Designing a minibinder against a molybdopterin synthase sulfur carrier subunit

An isoleucine sits just short of the tail of our target, the molybdopterin synthase sulfur carrier subunit from a Gammaproteobacteria bacterium, and an 85-residue helical minibinder starts out gathered around it. Every structure and every effect on binding here is a computer's prediction, and none is measured.

Here is the target: MATLFFNSELEKITERRKIYIKSKTYKDFIEEVLSIFPDLQGSGLMEMALAIDGEIIHEPFLVAIPDNSELHFVFKISGG

And here is the starting binder: SREEIRRELREKFLKAERGKGGRLSREVTRELLEIFEEASEDEVLSILRELLENDPEIRAHPSLAQKIFNAAQIFYARREAEEEQ

In silico complex, binder last:
Amino acid sequence: MATLFFNSELEKITERRKIYIKSKTYKDFIEEVLSIFPDLQGSGLMEMALAIDGEIIHEPFLVAIPDNSELHFVFKISGG
Amino acid sequence: SREEIRRELREKFLKAERGKGGRLSREVTRELLEIFEEASEDEVLSILRELLENDPEIRAHPSLAQKIFNAAQIFYARREAEEEQ
């Protein structure tokens, strides 16, 4: 299983700092998170980038989630 | 202080920029983590956004700015989870 850490904005909704993820692909992972925390649908979660073990995933649709990996949602710095 | 944090973040940014390919070396990453440890998430993220908006040398390298911004978010999320214990 992988570990998903919540940033401070997401933690306000989930009231959890981390959860364990069973899903093996990005698509299933997003569905798993939203099934546990339905209130995240309005949070901008889908606009955040996903980091796996600190590496930003540019094409997440094709990506498998490794066992024992650490997952983070990160905001864009913004700008332009 | 905020101004000291800003200066340190800018200094580490410029050091990373002068490295090969503009990547975050292990050395610069370690130095950034020391800054993150002493600052708060809100301070670091707001300072990085302000630097990207207002500093010409940082505006020239937005993907490096994004990399440092990502590193800060990962550091604070991990630390918050560890403090739960």

That isoleucine is target I77. The binder's third helix approaches it, while the fifth runs from there past target V74 and H72 toward F5 and R17. Each step edits the best design so far, which we call the incumbent.

We begin with A77N/E80R/E84S, in and just beyond the fifth helix, and the variant shows better predicted binding. Binder A77 only grazed the target, whereas asparagine lies against target N7 and hydrogen-bonds to H72. R80 gives up the glutamate's salt bridge to target R17 for one to E11, hydrogen-bonds to the F6 backbone, and packs along N7, S8 and R17. S84 still touches R17. This polar network plausibly outweighs the contacts binder E41 and R49 lose, though no edit can claim sole credit. All three carry forward.

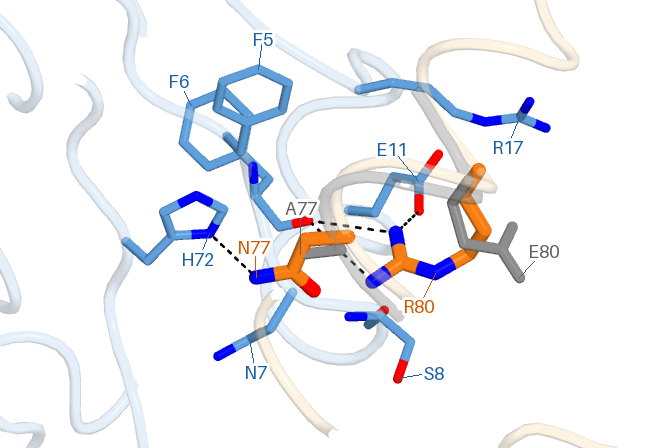
E80R and A77N near target F6, N7, E11, R17 and H72, with old side chains gray, new ones orange and target residues blue. The close-ups each come from a single predicted structure, whose polar contacts are dashed; the text counts only contacts that most of the models share.

With F69P/Q73A/R80Q, modelled engagement likely fades sharply, and no reliable binding arrangement emerges. Binder F69 had packed against target F75 and I77, Q73 had hydrogen-bonded to the F75 backbone, and R80 had paired with E11. Proline may also distort the helix. The incumbent stays.

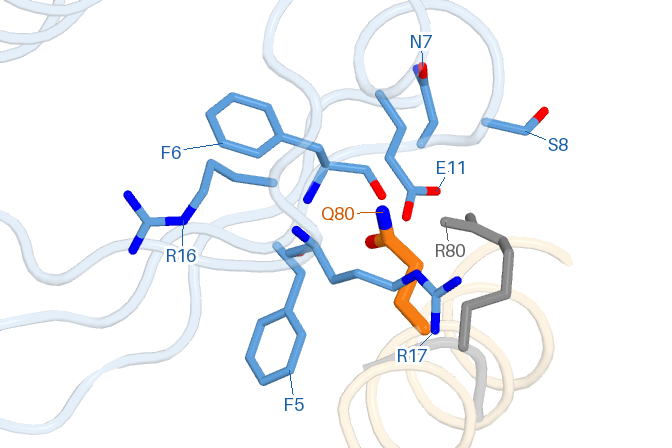
R80Q near target F6, E11 and R17, with the variant laid onto the earlier design's pose.

Relative to the incumbent, P62D/F69W/Q73N makes a much poorer predicted binder. Position 62 has no stable contact either way. The shorter N73 loses the hydrogen bond to the target F75 backbone, and W69 makes one instead. The binder shifts, and its Q66 lets go of the backbone at target F75 and I77. Side-chain reach seems to matter along this stretch.

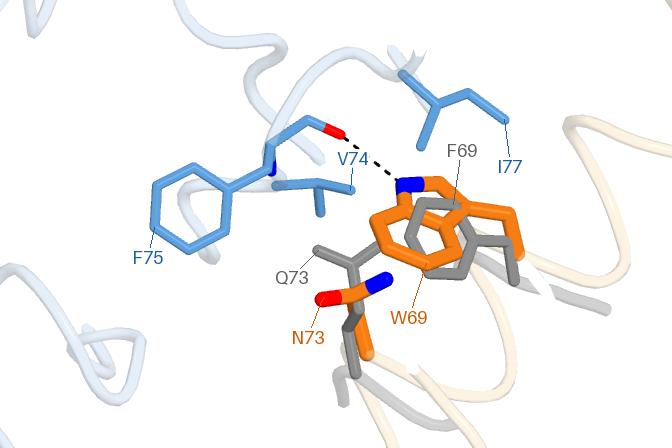
F69W and Q73N beside target V74, F75 and I77.

The F69Y/N70D/N77D variant shows far poorer computed binding. Y69 packs on target K76 and I77 but leaves F75, D70 still touches I56, and D77 loses target H72. A charge beside greasy I56 may be costly, but the edits cannot be separated.

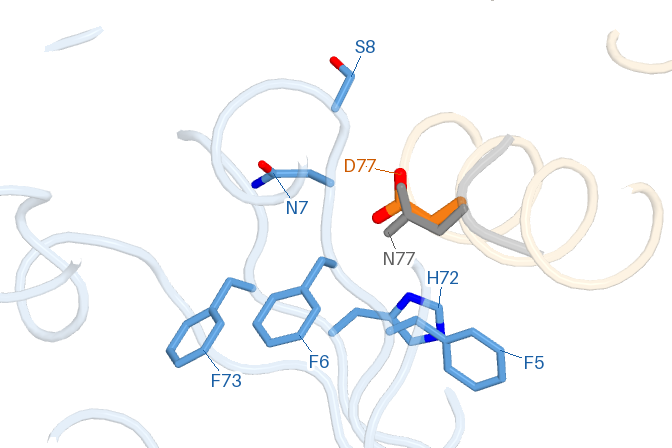
N77D near target N7 and H72.

For I47V/S63A/N77A, predicted engagement likely weakens. Binder positions 47 and 63 make no lasting contact before or after, while alanine at 77 gives up the hydrogen bond to target H72. That loss is the natural suspect, although the other edits could affect the fold.

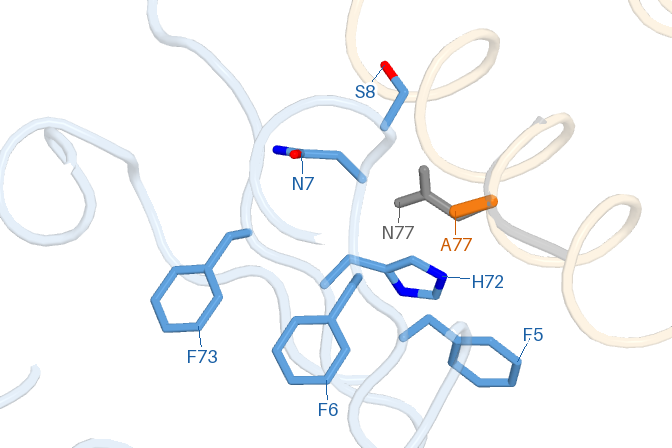
N77A near target F6, N7 and H72.

E41A/R78E/A81V yields a much poorer modelled binder than the incumbent, with no dependable placement on the target. Binder E41 only brushed target S8, but R78 formed a salt bridge with target E70, so reversing its charge could bring repulsion. Valine also adds bulk where A81 rested on target F5.

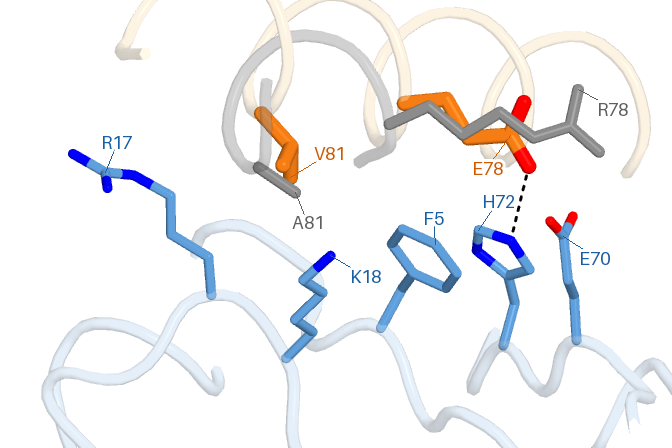
R78E and A81V near target F5, E70 and H72.

The R49N/N70Q/R80K variant shows far poorer predicted binding, again without a trustworthy pose. Binder R49 was skimming target F75, and N70 touched I56. Lysine keeps the charge at 80 but lacks arginine's broad, hydrogen-bonding tip, which may be needed to hold target F6 and E11 together.

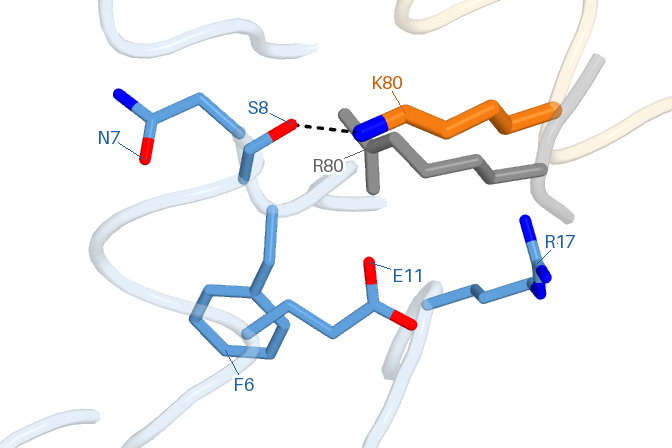
R80K near target F6, E11 and R17.

With L52Y, in the third helix, computed engagement likely intensifies. Leucine touched only target I77, and the larger ring extends to S78. Binder R49 also gains hydrogen bonds to the target backbone at K76 and I77, and F69 picks up K76. Fuller coverage of the tail is a reasonable explanation, and Y52 joins the incumbent.

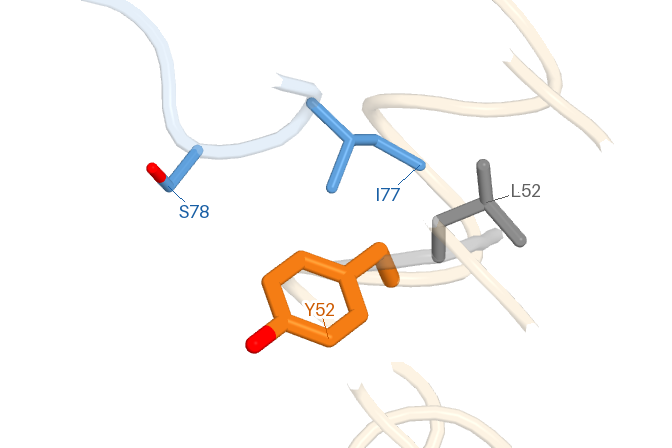
L52Y beside target I77 and S78.

Relative to that design, N70A makes a better predicted binder. Asparagine lay against target I56 and V74. Alanine keeps only I56, which binder Q66 now reaches too. A small nonpolar group probably suits this hydrophobic patch better than an amide that must shed water to sit there. We keep A70.

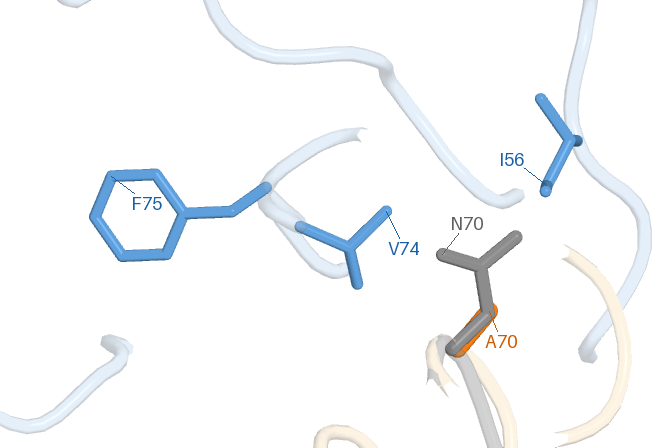
N70A beside target I56, V74 and F75.

The F69S/A70G/R78Q variant shows much poorer modelled binding, and it docks differently. S69 leaves target F75, K76 and I77 to hydrogen-bond with the backbone at E59, F61 and L62. G70 leaves target I56, and Q78 forfeits the salt bridge to E70. New hydrogen bonds apparently cannot replace the original anchors.

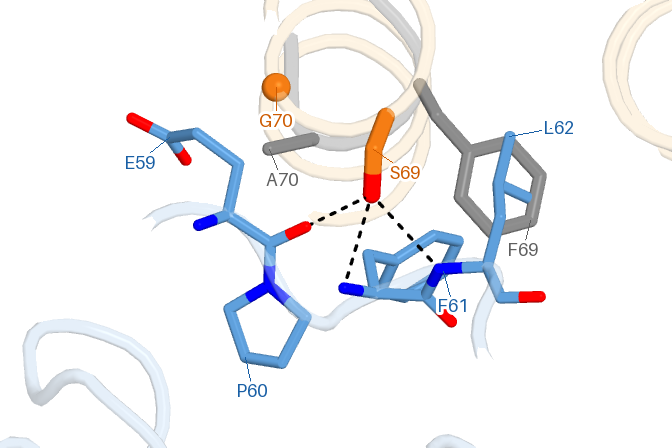
F69S and A70G near target E59, F61 and L62, with the old binder laid onto the new pose.

With A65L, at the near end of the fifth helix, predicted engagement likely remains steady. Both side chains pack against target I77, and the extra bulk finds no new partner. The incumbent keeps its alanine.

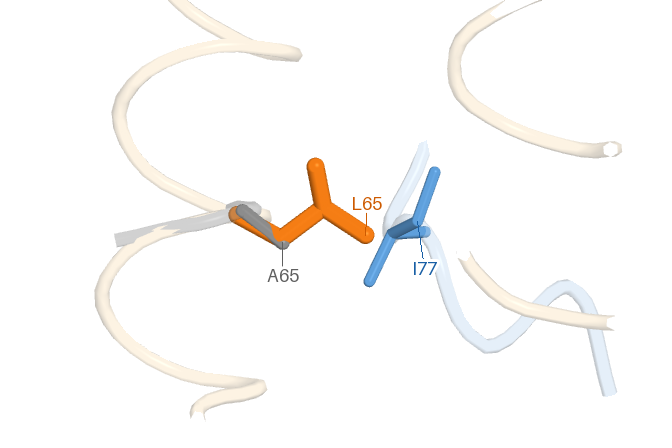
A65L beside target I77.

Compared with the incumbent, R78A makes a poorer computed binder. The salt bridge to target E70 goes, and alanine merely grazes H72. Binder N77 also loses target H72, and R80 loses its hydrogen bond to F6. This lone edit suggests that the arginine steadies its neighbours as well as pairing charges.

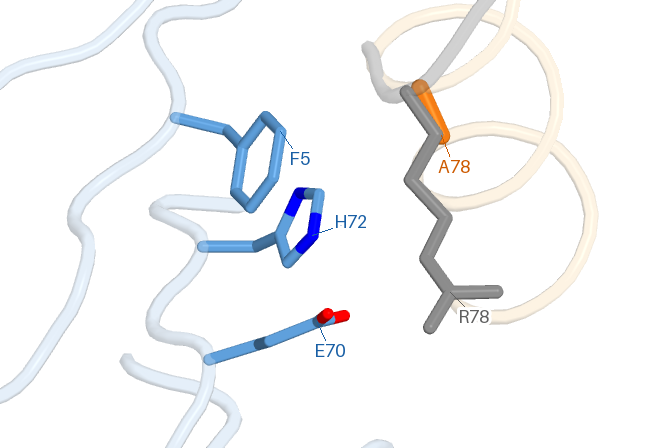
R78A near target F5, E70 and H72.

The E41H/Y52I/R80W variant shows far poorer predicted binding. H41 has no stable contact, and I52 keeps target I77 but drops S78. Tryptophan at 80 still lies along target S8 and R17, yet loses the E11 salt bridge and F6 hydrogen bond. Bulk seems a poor substitute for those polar links.

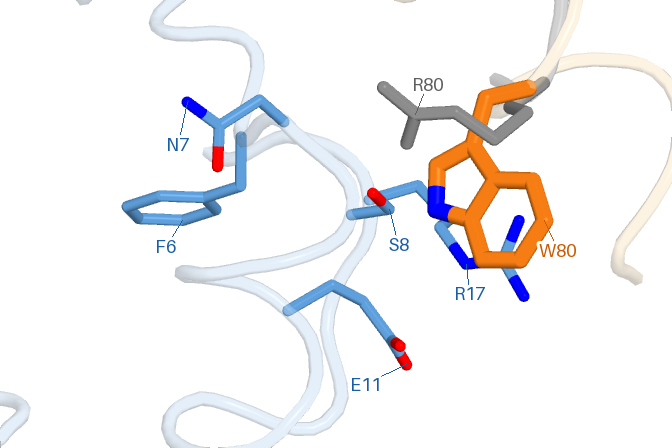
R80W near target F6, S8, E11 and R17.

For K67R, modelled engagement likely holds level. The charge is conserved, and neither side chain at this fifth-helix position keeps hold of the target. K67 stays.

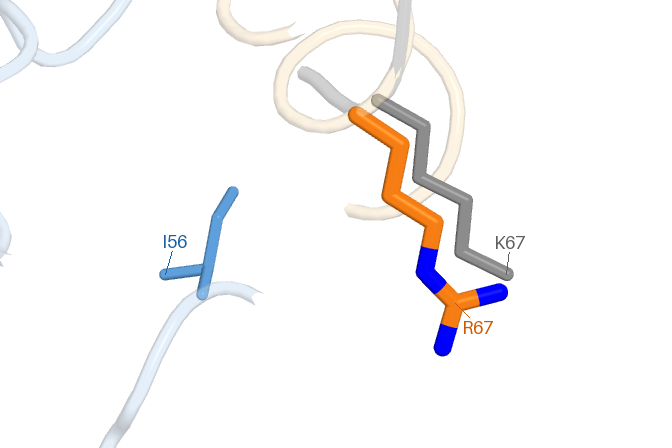
K67R with target I56 nearby.

Relative to the incumbent, E37S gives a roughly equivalent predicted binder. This second-helix position is off the interface before and after. Binder R49 gains packing on target I77, with no evident benefit, and the edit is not kept.

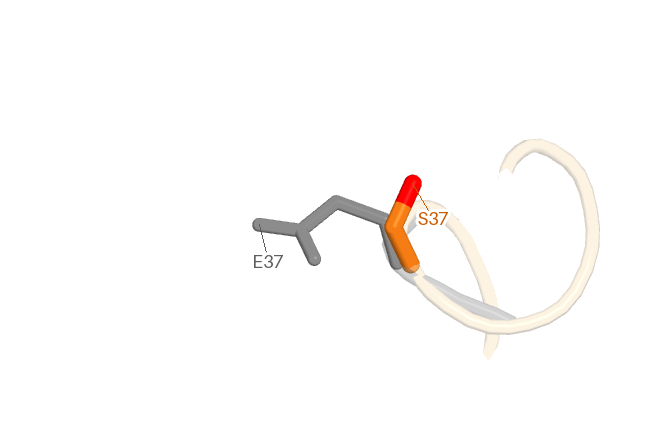
E37S, with no target residue close enough to draw.

The A81H variant shows poorer computed binding. Histidine keeps target F5 and adds K18, and binder S84 gains a hydrogen bond to R17. But Y52 loses target S78, N77 its packing on H72, and R80 its bond to F6. Perhaps the larger ring nudges the helix out of its seat.

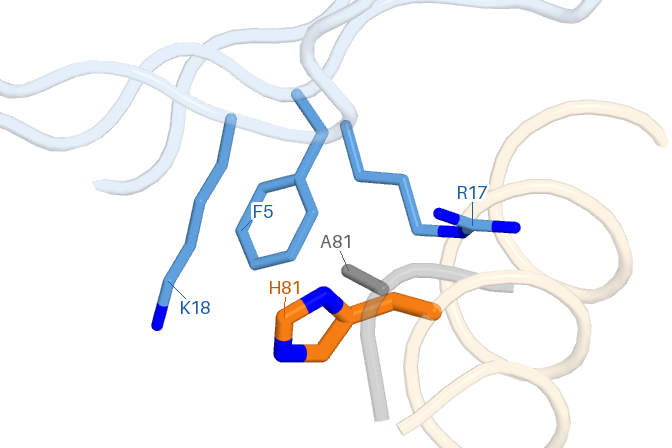
A81H near target F5, R17 and K18.

The best design overall therefore carries L52Y/N70A/A77N/E80R/E84S. It is predicted to bind far better than the start, with a confidently modelled interface.

Here is its sequence: SREEIRRELREKFLKAERGKGGRLSREVTRELLEIFEEASEDEVLSILRELYENDPEIRAHPSLAQKIFAAAQIFYNRRRAEESQ

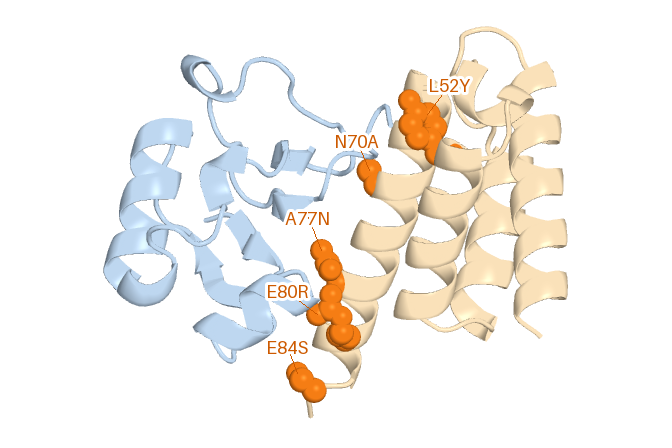
The final complex, with the target pale blue, the binder pale orange, and side chains changed from the start as orange spheres.

So what does this target want? Around its tail, the predictions favor tyrosine at binder 52, covering target I77 and S78, and small, nonpolar alanine at 70 against I56. The best design also retains F69 for hydrophobic packing, with Q66 and Q73 reaching the target backbone, though 69 and 73 were only altered in combinations and 66 never was.

Farther along, the predictions favor polar partners: asparagine at binder 77 for target H72, arginine at 78 for E70, and arginine at 80 for E11 and the F6 backbone. The evidence is cleanest for 78. They prefer alanine to histidine at 81 and see little gain from the edits at 37, 65 or 67. Above all, they argue against stripping those arginines or adding bulk that gains a contact locally while loosening the rest of the interface.